Client: The target is acylphosphatase from a Chlamydiota bacterium: MGGRLYLNKFSEEIQGSLILIGSSMLELHATVHGRVHAIGFRATTCSFAQQMSLKGLVRNKMDGSVEIIAQGKKELLEKLIDKLKSAFDQIEDIEIKYAEPKTSYEGFSISL

The starting antibody Fv, numbered sequentially along each chain, is: VH: EVQLVESGGGLVQPGGSLRLSCAASGFTFSVYDIHWVRQAPGKGLEWVGWIETDSGKTDYADSVKGRFTISADTSKNTAYLQMNSLRAEDTAVYYCARKSILDLYWGQGTLVTVSS VL: DIQMTQSPSSLSASVGDRVTITCRASQDVRSFLAWYQQKPGKAPKLLIYSASKLESGVPSRFSGSGSGTDFTLTISSLQPEDFATYYCQQNYKKPYTFGQGTKVEIK

Structure prediction before any mutation:
């Protein structure tokens, strides 16, 4: 049943994307610091992002941090980070940068 | 522009009830949590409670649990604070605030006075 | 609950002075500390979030530092519009508690 049913919303999102091309579609780059490996952080990030129809990836970094790249409306990108901060007491700091979207993602996944 | 406008404040007797409204505009209401914060005259700020506008989930400070109820109507972009069994120590300016990632965006406040 | 203690509770200063206000948390709040400015009859206004990050549109004379339990707000050169009450707030764990405030008055 899975991904194709969720991708029927794809045609509605394309119309929404056309409306948003001249608006607030952004790419979030977040680096999450703390004891954030091996605690379900990436899985939870992926779940929240998919529920919000955000695209991008989450991955562990060699220095112990977690990187999030997410594309969508700024309000939803803010909500994603707020939900993660509320869900994980182990987060010590979050570095956030916004940029214009450059890479096309098919959905939201765990990378590397 | 983000705007939050509180209303419904006034004078009420101890033991009485009052309902405050928080009308939101300039942002997608169902995306953000709404928080209530109060400030007694000449005192500091005290967190009262919050609601997740999408799920209806709420939580409250111990000082108001069982007496206050927070709700939201997403069709009206409005959050509510129902205050029951009011006491003199509930006298305060009540602010609603939109919770952002690490901070709060505030309304202008509405005064509630609980007095005989 | 995490208690937030500000120091001093009030201070008097002149335009051009450097002002520092401290905030101590009863527990480690990581970097999740905000600073607000409040003028009489007005809602609080965000100045600093995440301990040290300046909110958009806030003058660069405001800065924040610290992590864990000890935090500082600094105004490098006090301006007439900066006479107000300042609050810290931890955003680490609910309830998101506030310091008792620091009133900055004109000398």
């Amino acid at each position: 049943m899975g991904g194709r049913l969720y991708l029927n919303k794809f045609s509605e999102e394309i119309q929404g994307s056309l409306i948003l091309i001249g608006s607030s579609m952004l790419e979030l780059h977040a680096t999450v610091h703390g004891r954030v490996h091996a605690i379900g952080f990436r899985a939870t990030t992926c779940s929240f992002a998919q529920q919000m129809s955000l695209k991008g990836l989450v991955r562990n970094k060699m220095d112990g941090s977690v990187e999030i790249i997410a594309q969508g409306k700024k309000e939803l990108l803010e909500k994603l980070i707020d939900k993660l901060k509320s869900a994980f007491d182990q987060i010590e700091d979050i570095e956030i940068k916004y940029a214009e979207p450059k890479t096309s993602y098919e959905g939201f996944s765990i990378s590397l | 522009e983000v705007q939050l406008v509180e209303s419904g404040g006034g004078l009420v007797q101890p033991g009485g009830s009052l309902r405050l409204s928080c009308a939101a505009s300039g942002f997608t209401f169902s995306v953000y949590d709404i928080h209530w914060v109060r400030q007694a005259p000449g005192k500091g700020l005290e967190w009262v409670g919050w609601i997740e506008t999408d799920s209806g989930k709420t939580d409250y400070a111990d000082s108001v649990k069982g007496r206050f109820t927070i709700s939201a109507d997403t069709s009206k972009n409005t959050a509510y604070l129902q205050m029951n069994s009011l006491r003199a120590e509930d006298t305060a300016v009540y602010y609603c605030a939109r919770k952002s990632i690490l901070d709060l965006y505030w309304g202008q406040g509405t005064l509630v006075t609980v007095s005989s | 609950d995490i208690q937030m203690t500000q120091s001093p509770s009030s201070l008097s200063a002149s335009v051009g002075d450097r002002v520092t206000i401290t905030c101590r948390a009863s527990q480690d709040v990581r970097s999740f500390l905000a600073w607000y400015q409040q003028k009489p009859g007005k809602a609080p206004k965000l100045l600093i979030y995440s301990a040290s990050k300046l909110e958009s549109g806030v003058p660069s004379r405001f800065s924040g530092s610290g992590s864990g339990t000890d935090f500082t707000l600094t105004i490098s050169s006090l301006q007439p519009e900066d006479f107000a009450t300042y609050y810290c707030q931890q955003n680490y764990k609910k309830p998101y508690t506030f310091g008792q405030g620091t009133k900055v008055e004109i000398k």

Consultant: All structures and binding effects here are computed, so take them as plausible estimates rather than measurements.

Client: Would you expect heavy-chain K99R and I101L with light-chain F32G and S50A to help engage the target?

Consultant: No, they should hinder engagement severely. Originally, heavy-chain K99 pairs with target D82, heavy-chain I101 rests against target I81 and I96, and light-chain F32 covers target K85, I91 and E92. The mutant cannot be placed reliably. Losing the aromatic ring may matter, but no replacement is isolated.

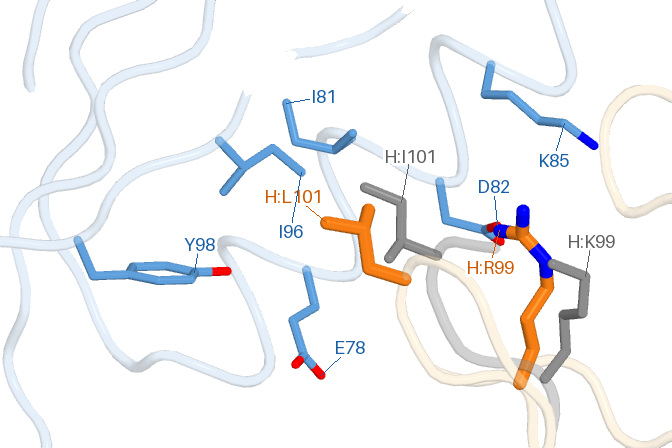
Heavy-chain I101L and K99R overlaid on the earlier pose, with old side chains gray, new ones orange, and target residues including I81, D82 and I96 blue. Each close-up shows one of several predicted models, with close polar atoms joined by dashes; the text goes by what most predictions agree on, which may be fewer bonds.

Client: Do heavy-chain F27Q and light-chain S31E, F32Q and Y96N make the binder less effective?

Consultant: Yes, far less effective, with no dependable binding arrangement predicted. Light-chain S31 originally hydrogen-bonds to target D93 and the E92 backbone. Glutamate could be repelled there, while light-chain F32Q removes a broad packing surface.

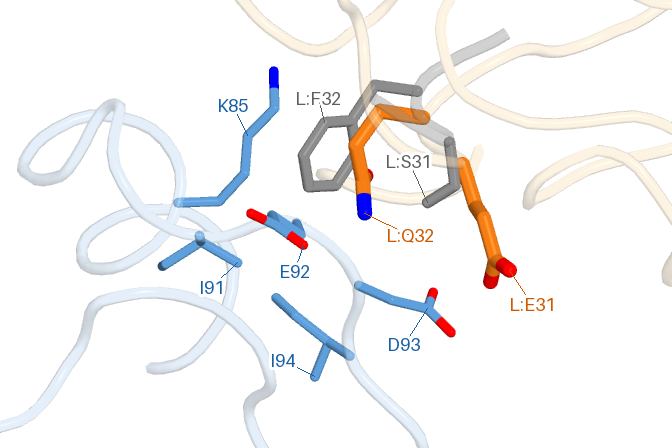
Light-chain F32Q and S31E overlaid on the earlier pose near target K85, E92 and D93.

Client: How's binding affected by heavy-chain V31F and Y32F with light-chain R30K and E55Q?

Consultant: Positively, by prediction, so all four carry forward. Heavy-chain F31 meets target E75, L76 and K79 as valine does, perhaps more fully. Heavy-chain F32 trades a hydrogen bond to target E78 for packing. Light-chain K30 still meets target E92 but loses the D89 backbone bond, and light-chain position 55 makes no lasting contact either way. Individual credit is unclear.

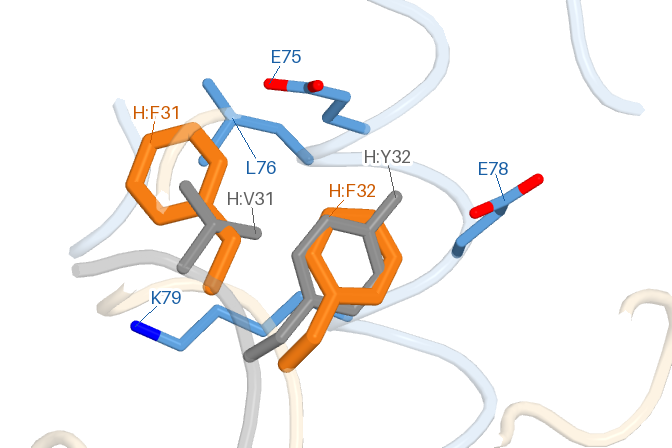
Heavy-chain V31F and Y32F beside target E75, L76, E78 and K79.

Client: Should heavy-chain R98Q help engagement?

Consultant: No, it should hinder it greatly. In the best design so far, this arginine forms a salt bridge with target E78. Neutral glutamine cannot, and the mutant's placement becomes uncertain. Arginine might also support the loop's shape.

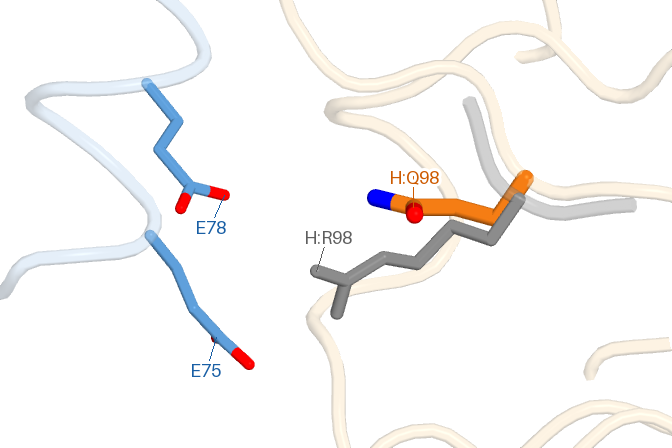
Heavy-chain R98Q overlaid on the earlier pose near target E75 and E78.

Client: Do heavy-chain F32T and R98N weaken binding?

Consultant: Yes, predicted binding falls sharply, and no trustworthy complex emerges. Threonine probably cannot match the ring's packing against target E75 and E78, although losing the arginine may be enough by itself.

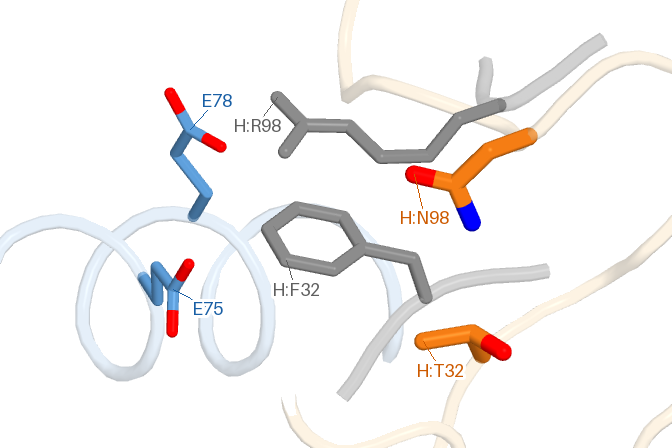
Heavy-chain F32T and R98N overlaid on the earlier pose beside target E75 and E78.

Client: How does binding respond to heavy-chain F27Y and light-chain S31T?

Consultant: Favorably, in the prediction, and both are kept. Either ring at heavy-chain 27 only grazes target E75. Light-chain T31 retains the bonds to target E92's backbone and packing against D93, though the D93 hydrogen bond drops out here. These contacts don't explain the gain.

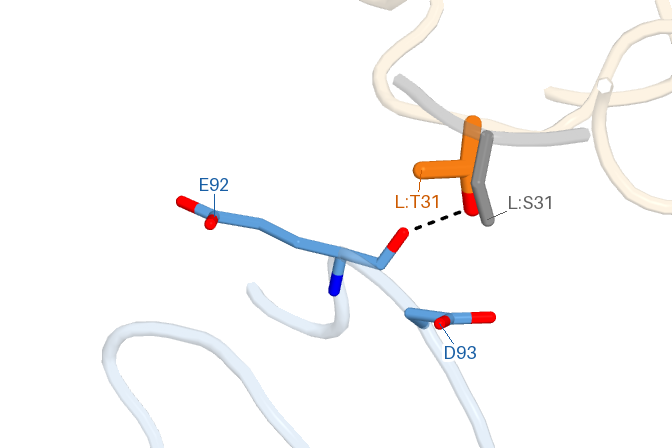
Light-chain S31T beside target E92 and D93.

Client: Would you expect heavy-chain F32Y and D54G to help?

Consultant: No, they should hinder binding. Tyrosine restores a hydrogen bond to target E78, but glycine gives up the salt bridge to target K79. Heavy-chain F31 also loses its packing on that lysine, and heavy-chain R98 its salt bridge. The losses apparently outweigh the new bond.

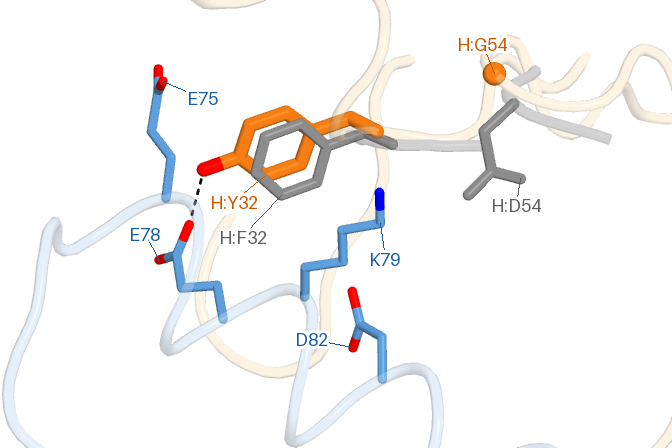
Heavy-chain F32Y and D54G near target E75, E78 and K79.

Client: Does heavy-chain T28I render the binder less effective?

Consultant: Yes, it is predicted to be much less effective. Threonine hydrogen-bonds to target E75 through both backbone and side chain. Isoleucine makes neither bond and lies against target K73 instead, suggesting that the small hydroxyl side chain anchors this loop.

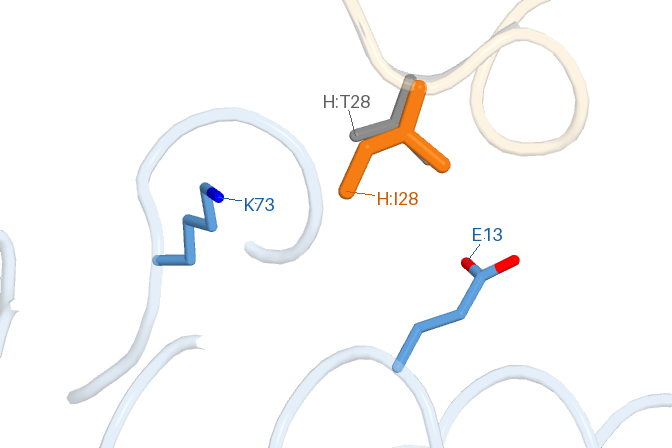
Heavy-chain T28I near target E13 and K73, with the old binder overlaid on the new pose.

Client: How's binding affected by heavy-chain L104I?

Consultant: Positively, as modelled, making this the best design so far. Neither residue contacts the target steadily. Light-chain Y96 gains a hydrogen bond to target K85, while heavy-chain R98 loses its bridge to target E78, so that bridge seems dispensable. The benefit is presumably indirect, perhaps through loop shape.

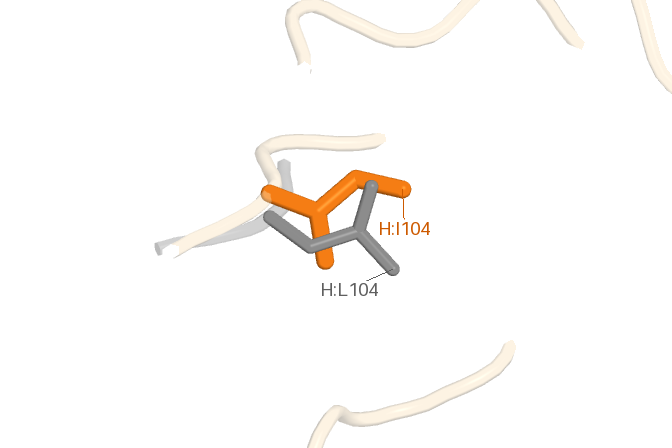
Heavy-chain L104I, with no target residue near enough to draw.

Client: Would heavy-chain F31I help engage the target?

Consultant: No, predicted engagement is about the same, so phenylalanine stays. Isoleucine preserves the packing against target E75, L76 and K79 and adds a backbone hydrogen bond to that lysine. An aromatic ring appears unnecessary here.

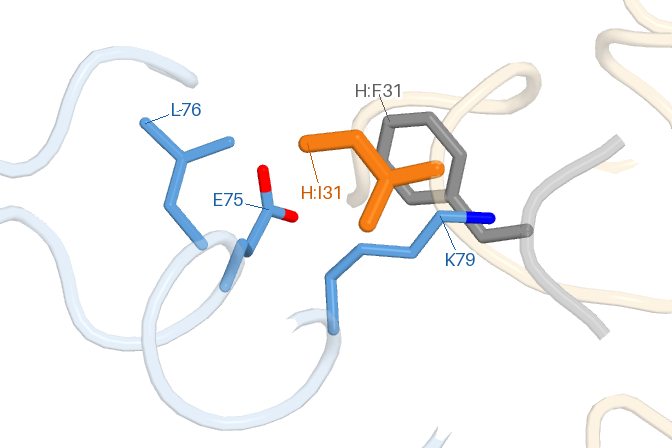
Heavy-chain F31I against target E75, L76 and K79.

Client: Do heavy-chain S30W and light-chain Y92R make binding less effective?

Consultant: Yes, a large drop is expected. Tryptophan packs against and bonds to target K79, which serine only brushes, and arginine keeps tyrosine's bond to the target D89 backbone. However, light-chain K93 loses its bridge to target D89, and light-chain Y96 its bond to target K85. Extra positive charge near these lysines may be disruptive.

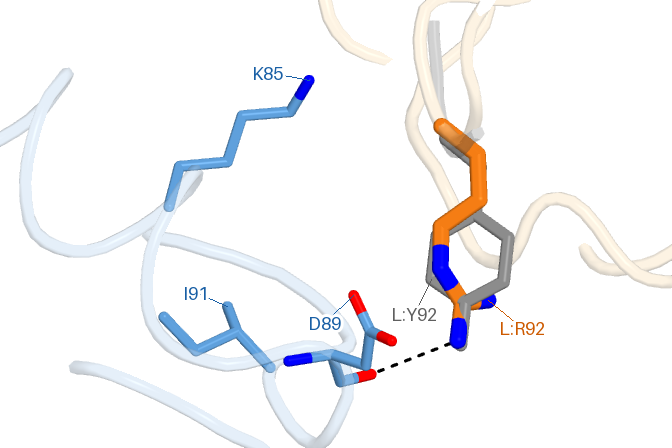
Light-chain Y92R near target K85, D89 and I91.

Client: What happens to binding with light-chain K30L and F32Y?

Consultant: It is predicted to suffer badly. Leucine retains lysine's packing against target E92. Tyrosine gains a bond to the target I91 backbone but leaves target E92, and light-chain T31 and Y92 both lose bonds to the target backbone. The added hydroxyl may shift these loops, though leucine could contribute.

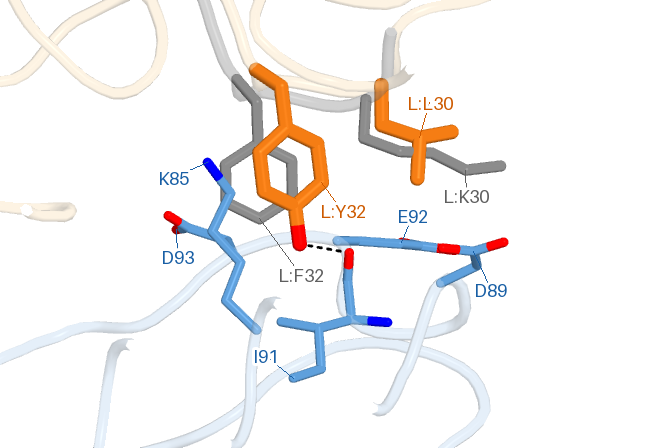
Light-chain F32Y and K30L beside target K85, I91 and E92.

Client: Would you expect heavy-chain F31L, D54N, S100A and L102I to help?

Consultant: No, they should hinder engagement. Heavy-chain positions 100 and 102 keep their contacts, but heavy-chain L31 trades packing against target K79 for a backbone bond, and asparagine loses the salt bridge to it. A looser hold on that lysine is a plausible cause.

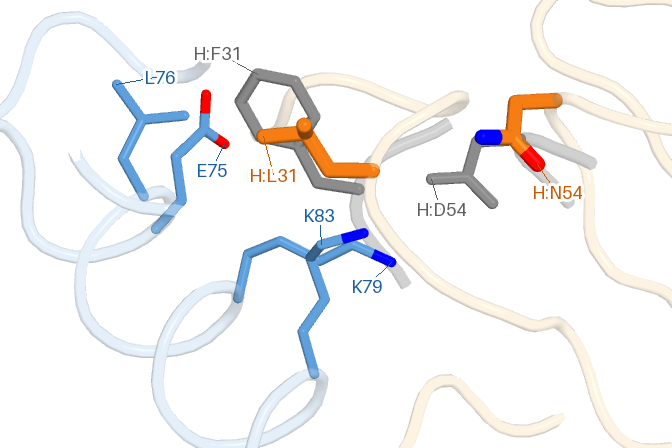
Heavy-chain F31L and D54N near target E75, L76 and K79.

Client: Does heavy-chain S100Y weaken the binder?

Consultant: Yes, drastically, according to the prediction. Serine only skims target D82, yet with tyrosine the binder finds no convincing placement. There is probably too little room for a bulky ring.

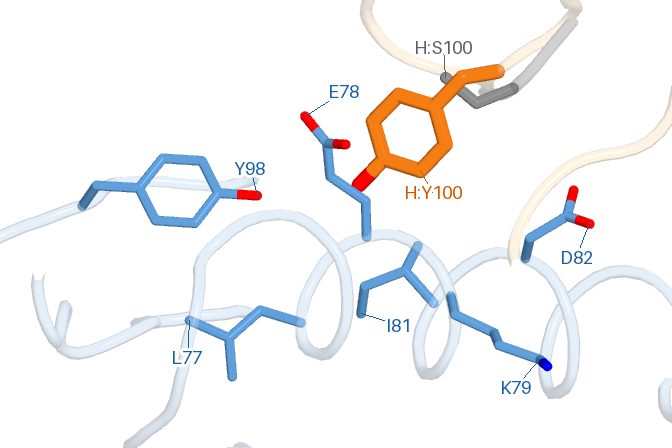
Heavy-chain S100Y near target E78, I81 and D82.

Client: How's binding affected by light-chain T31Y and K93N?

Consultant: Negatively, by prediction. In the best design so far, threonine's hydroxyl bonds to both target D93 and the E92 backbone. Tyrosine keeps the backbone pairing and packing but loses those bonds, while asparagine forfeits the salt bridge to target D89. Either loss could matter.

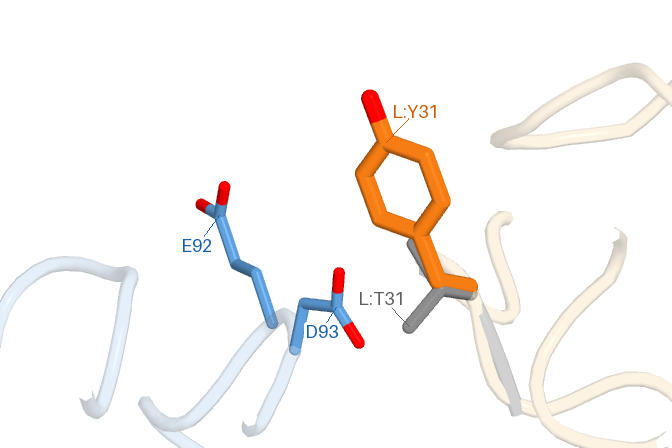
Light-chain T31Y beside target E92 and D93.

Client: Should heavy-chain F31D help engagement?

Consultant: No, it should hinder it. Aspartate gains a salt bridge to target K79 but gives up packing against target E75 and L76 and brings a like charge near that glutamate. Hydrophobic coverage seems to suit this patch better.

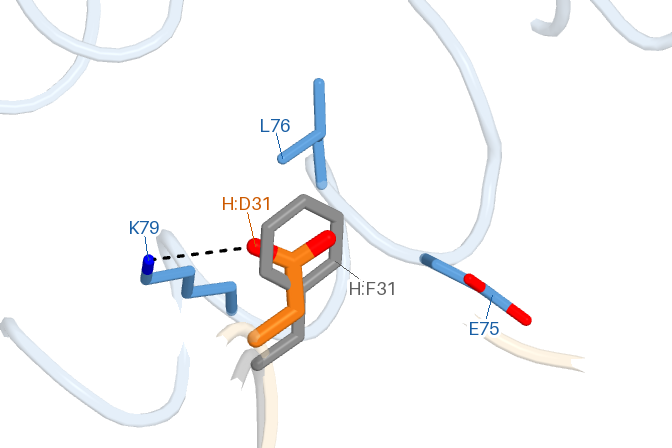
Heavy-chain F31D beside target E75, L76 and K79.

Client: Do heavy-chain S30Q, D54R and I101Y with light-chain F32Y make the binder less effective?

Consultant: Yes, predicted binding is weaker. The binder shifts, and heavy-chain R54 lacks aspartate's bridge to target K79. Heavy-chain Y101 meets target K85 instead of I94, while light-chain Y32 exchanges its packing for a hydrogen bond to that lysine. No single replacement can be blamed.

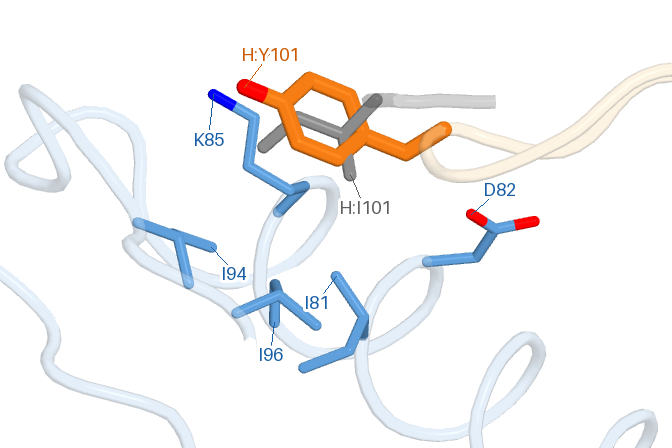
Heavy-chain I101Y among target I81, D82, K85 and I94.

Client: Which design is best overall?

Consultant: The one carrying heavy-chain F27Y, V31F, Y32F and L104I with light-chain R30K, S31T and E55Q. Its interface is confidently modelled, and it is predicted to bind far better than the start: VH: EVQLVESGGGLVQPGGSLRLSCAASGYTFSFFDIHWVRQAPGKGLEWVGWIETDSGKTDYADSVKGRFTISADTSKNTAYLQMNSLRAEDTAVYYCARKSILDIYWGQGTLVTVSS VL: DIQMTQSPSSLSASVGDRVTITCRASQDVKTFLAWYQQKPGKAPKLLIYSASKLQSGVPSRFSGSGSGTDFTLTISSLQPEDFATYYCQQNYKKPYTFGQGTKVEIK

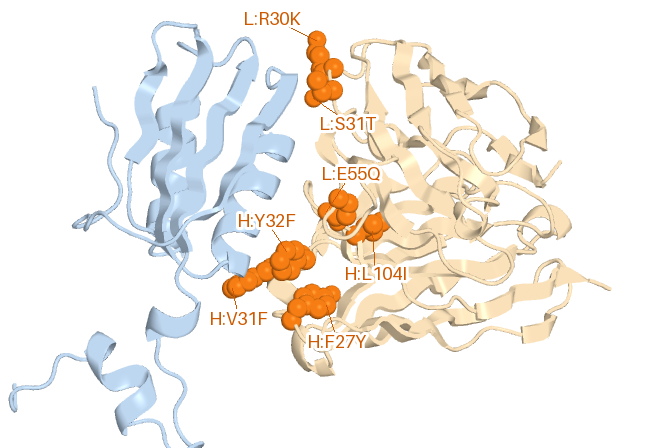
The final complex, with the target pale blue, the binder pale orange and changed side chains as orange spheres.

Client: What does this target want from a binder?

Consultant: Along the target helix, the predictions favor heavy-chain T28 bonding to target E75, phenylalanine or isoleucine at heavy-chain 31, a ring at heavy-chain 32, and acidic heavy-chain D54 opposite target K79. Hydrophobic heavy-chain I101 and L102 cover target I81, I94 and I96. Heavy-chain R98 and I104 are favored even without steady contacts.

Around the target's strand edge, they favor a small hydroxyl side chain at light-chain 31, phenylalanine at light-chain 32, and light-chain K53 and K93 pairing with target D93 and D89, respectively.

They disfavor isoleucine at heavy-chain 28, an acid at heavy-chain 31, bulk at heavy-chain 100 and losing heavy-chain R98. Replacing heavy-chain D54 or light-chain F32 also looks risky, though that evidence comes only from combined replacements.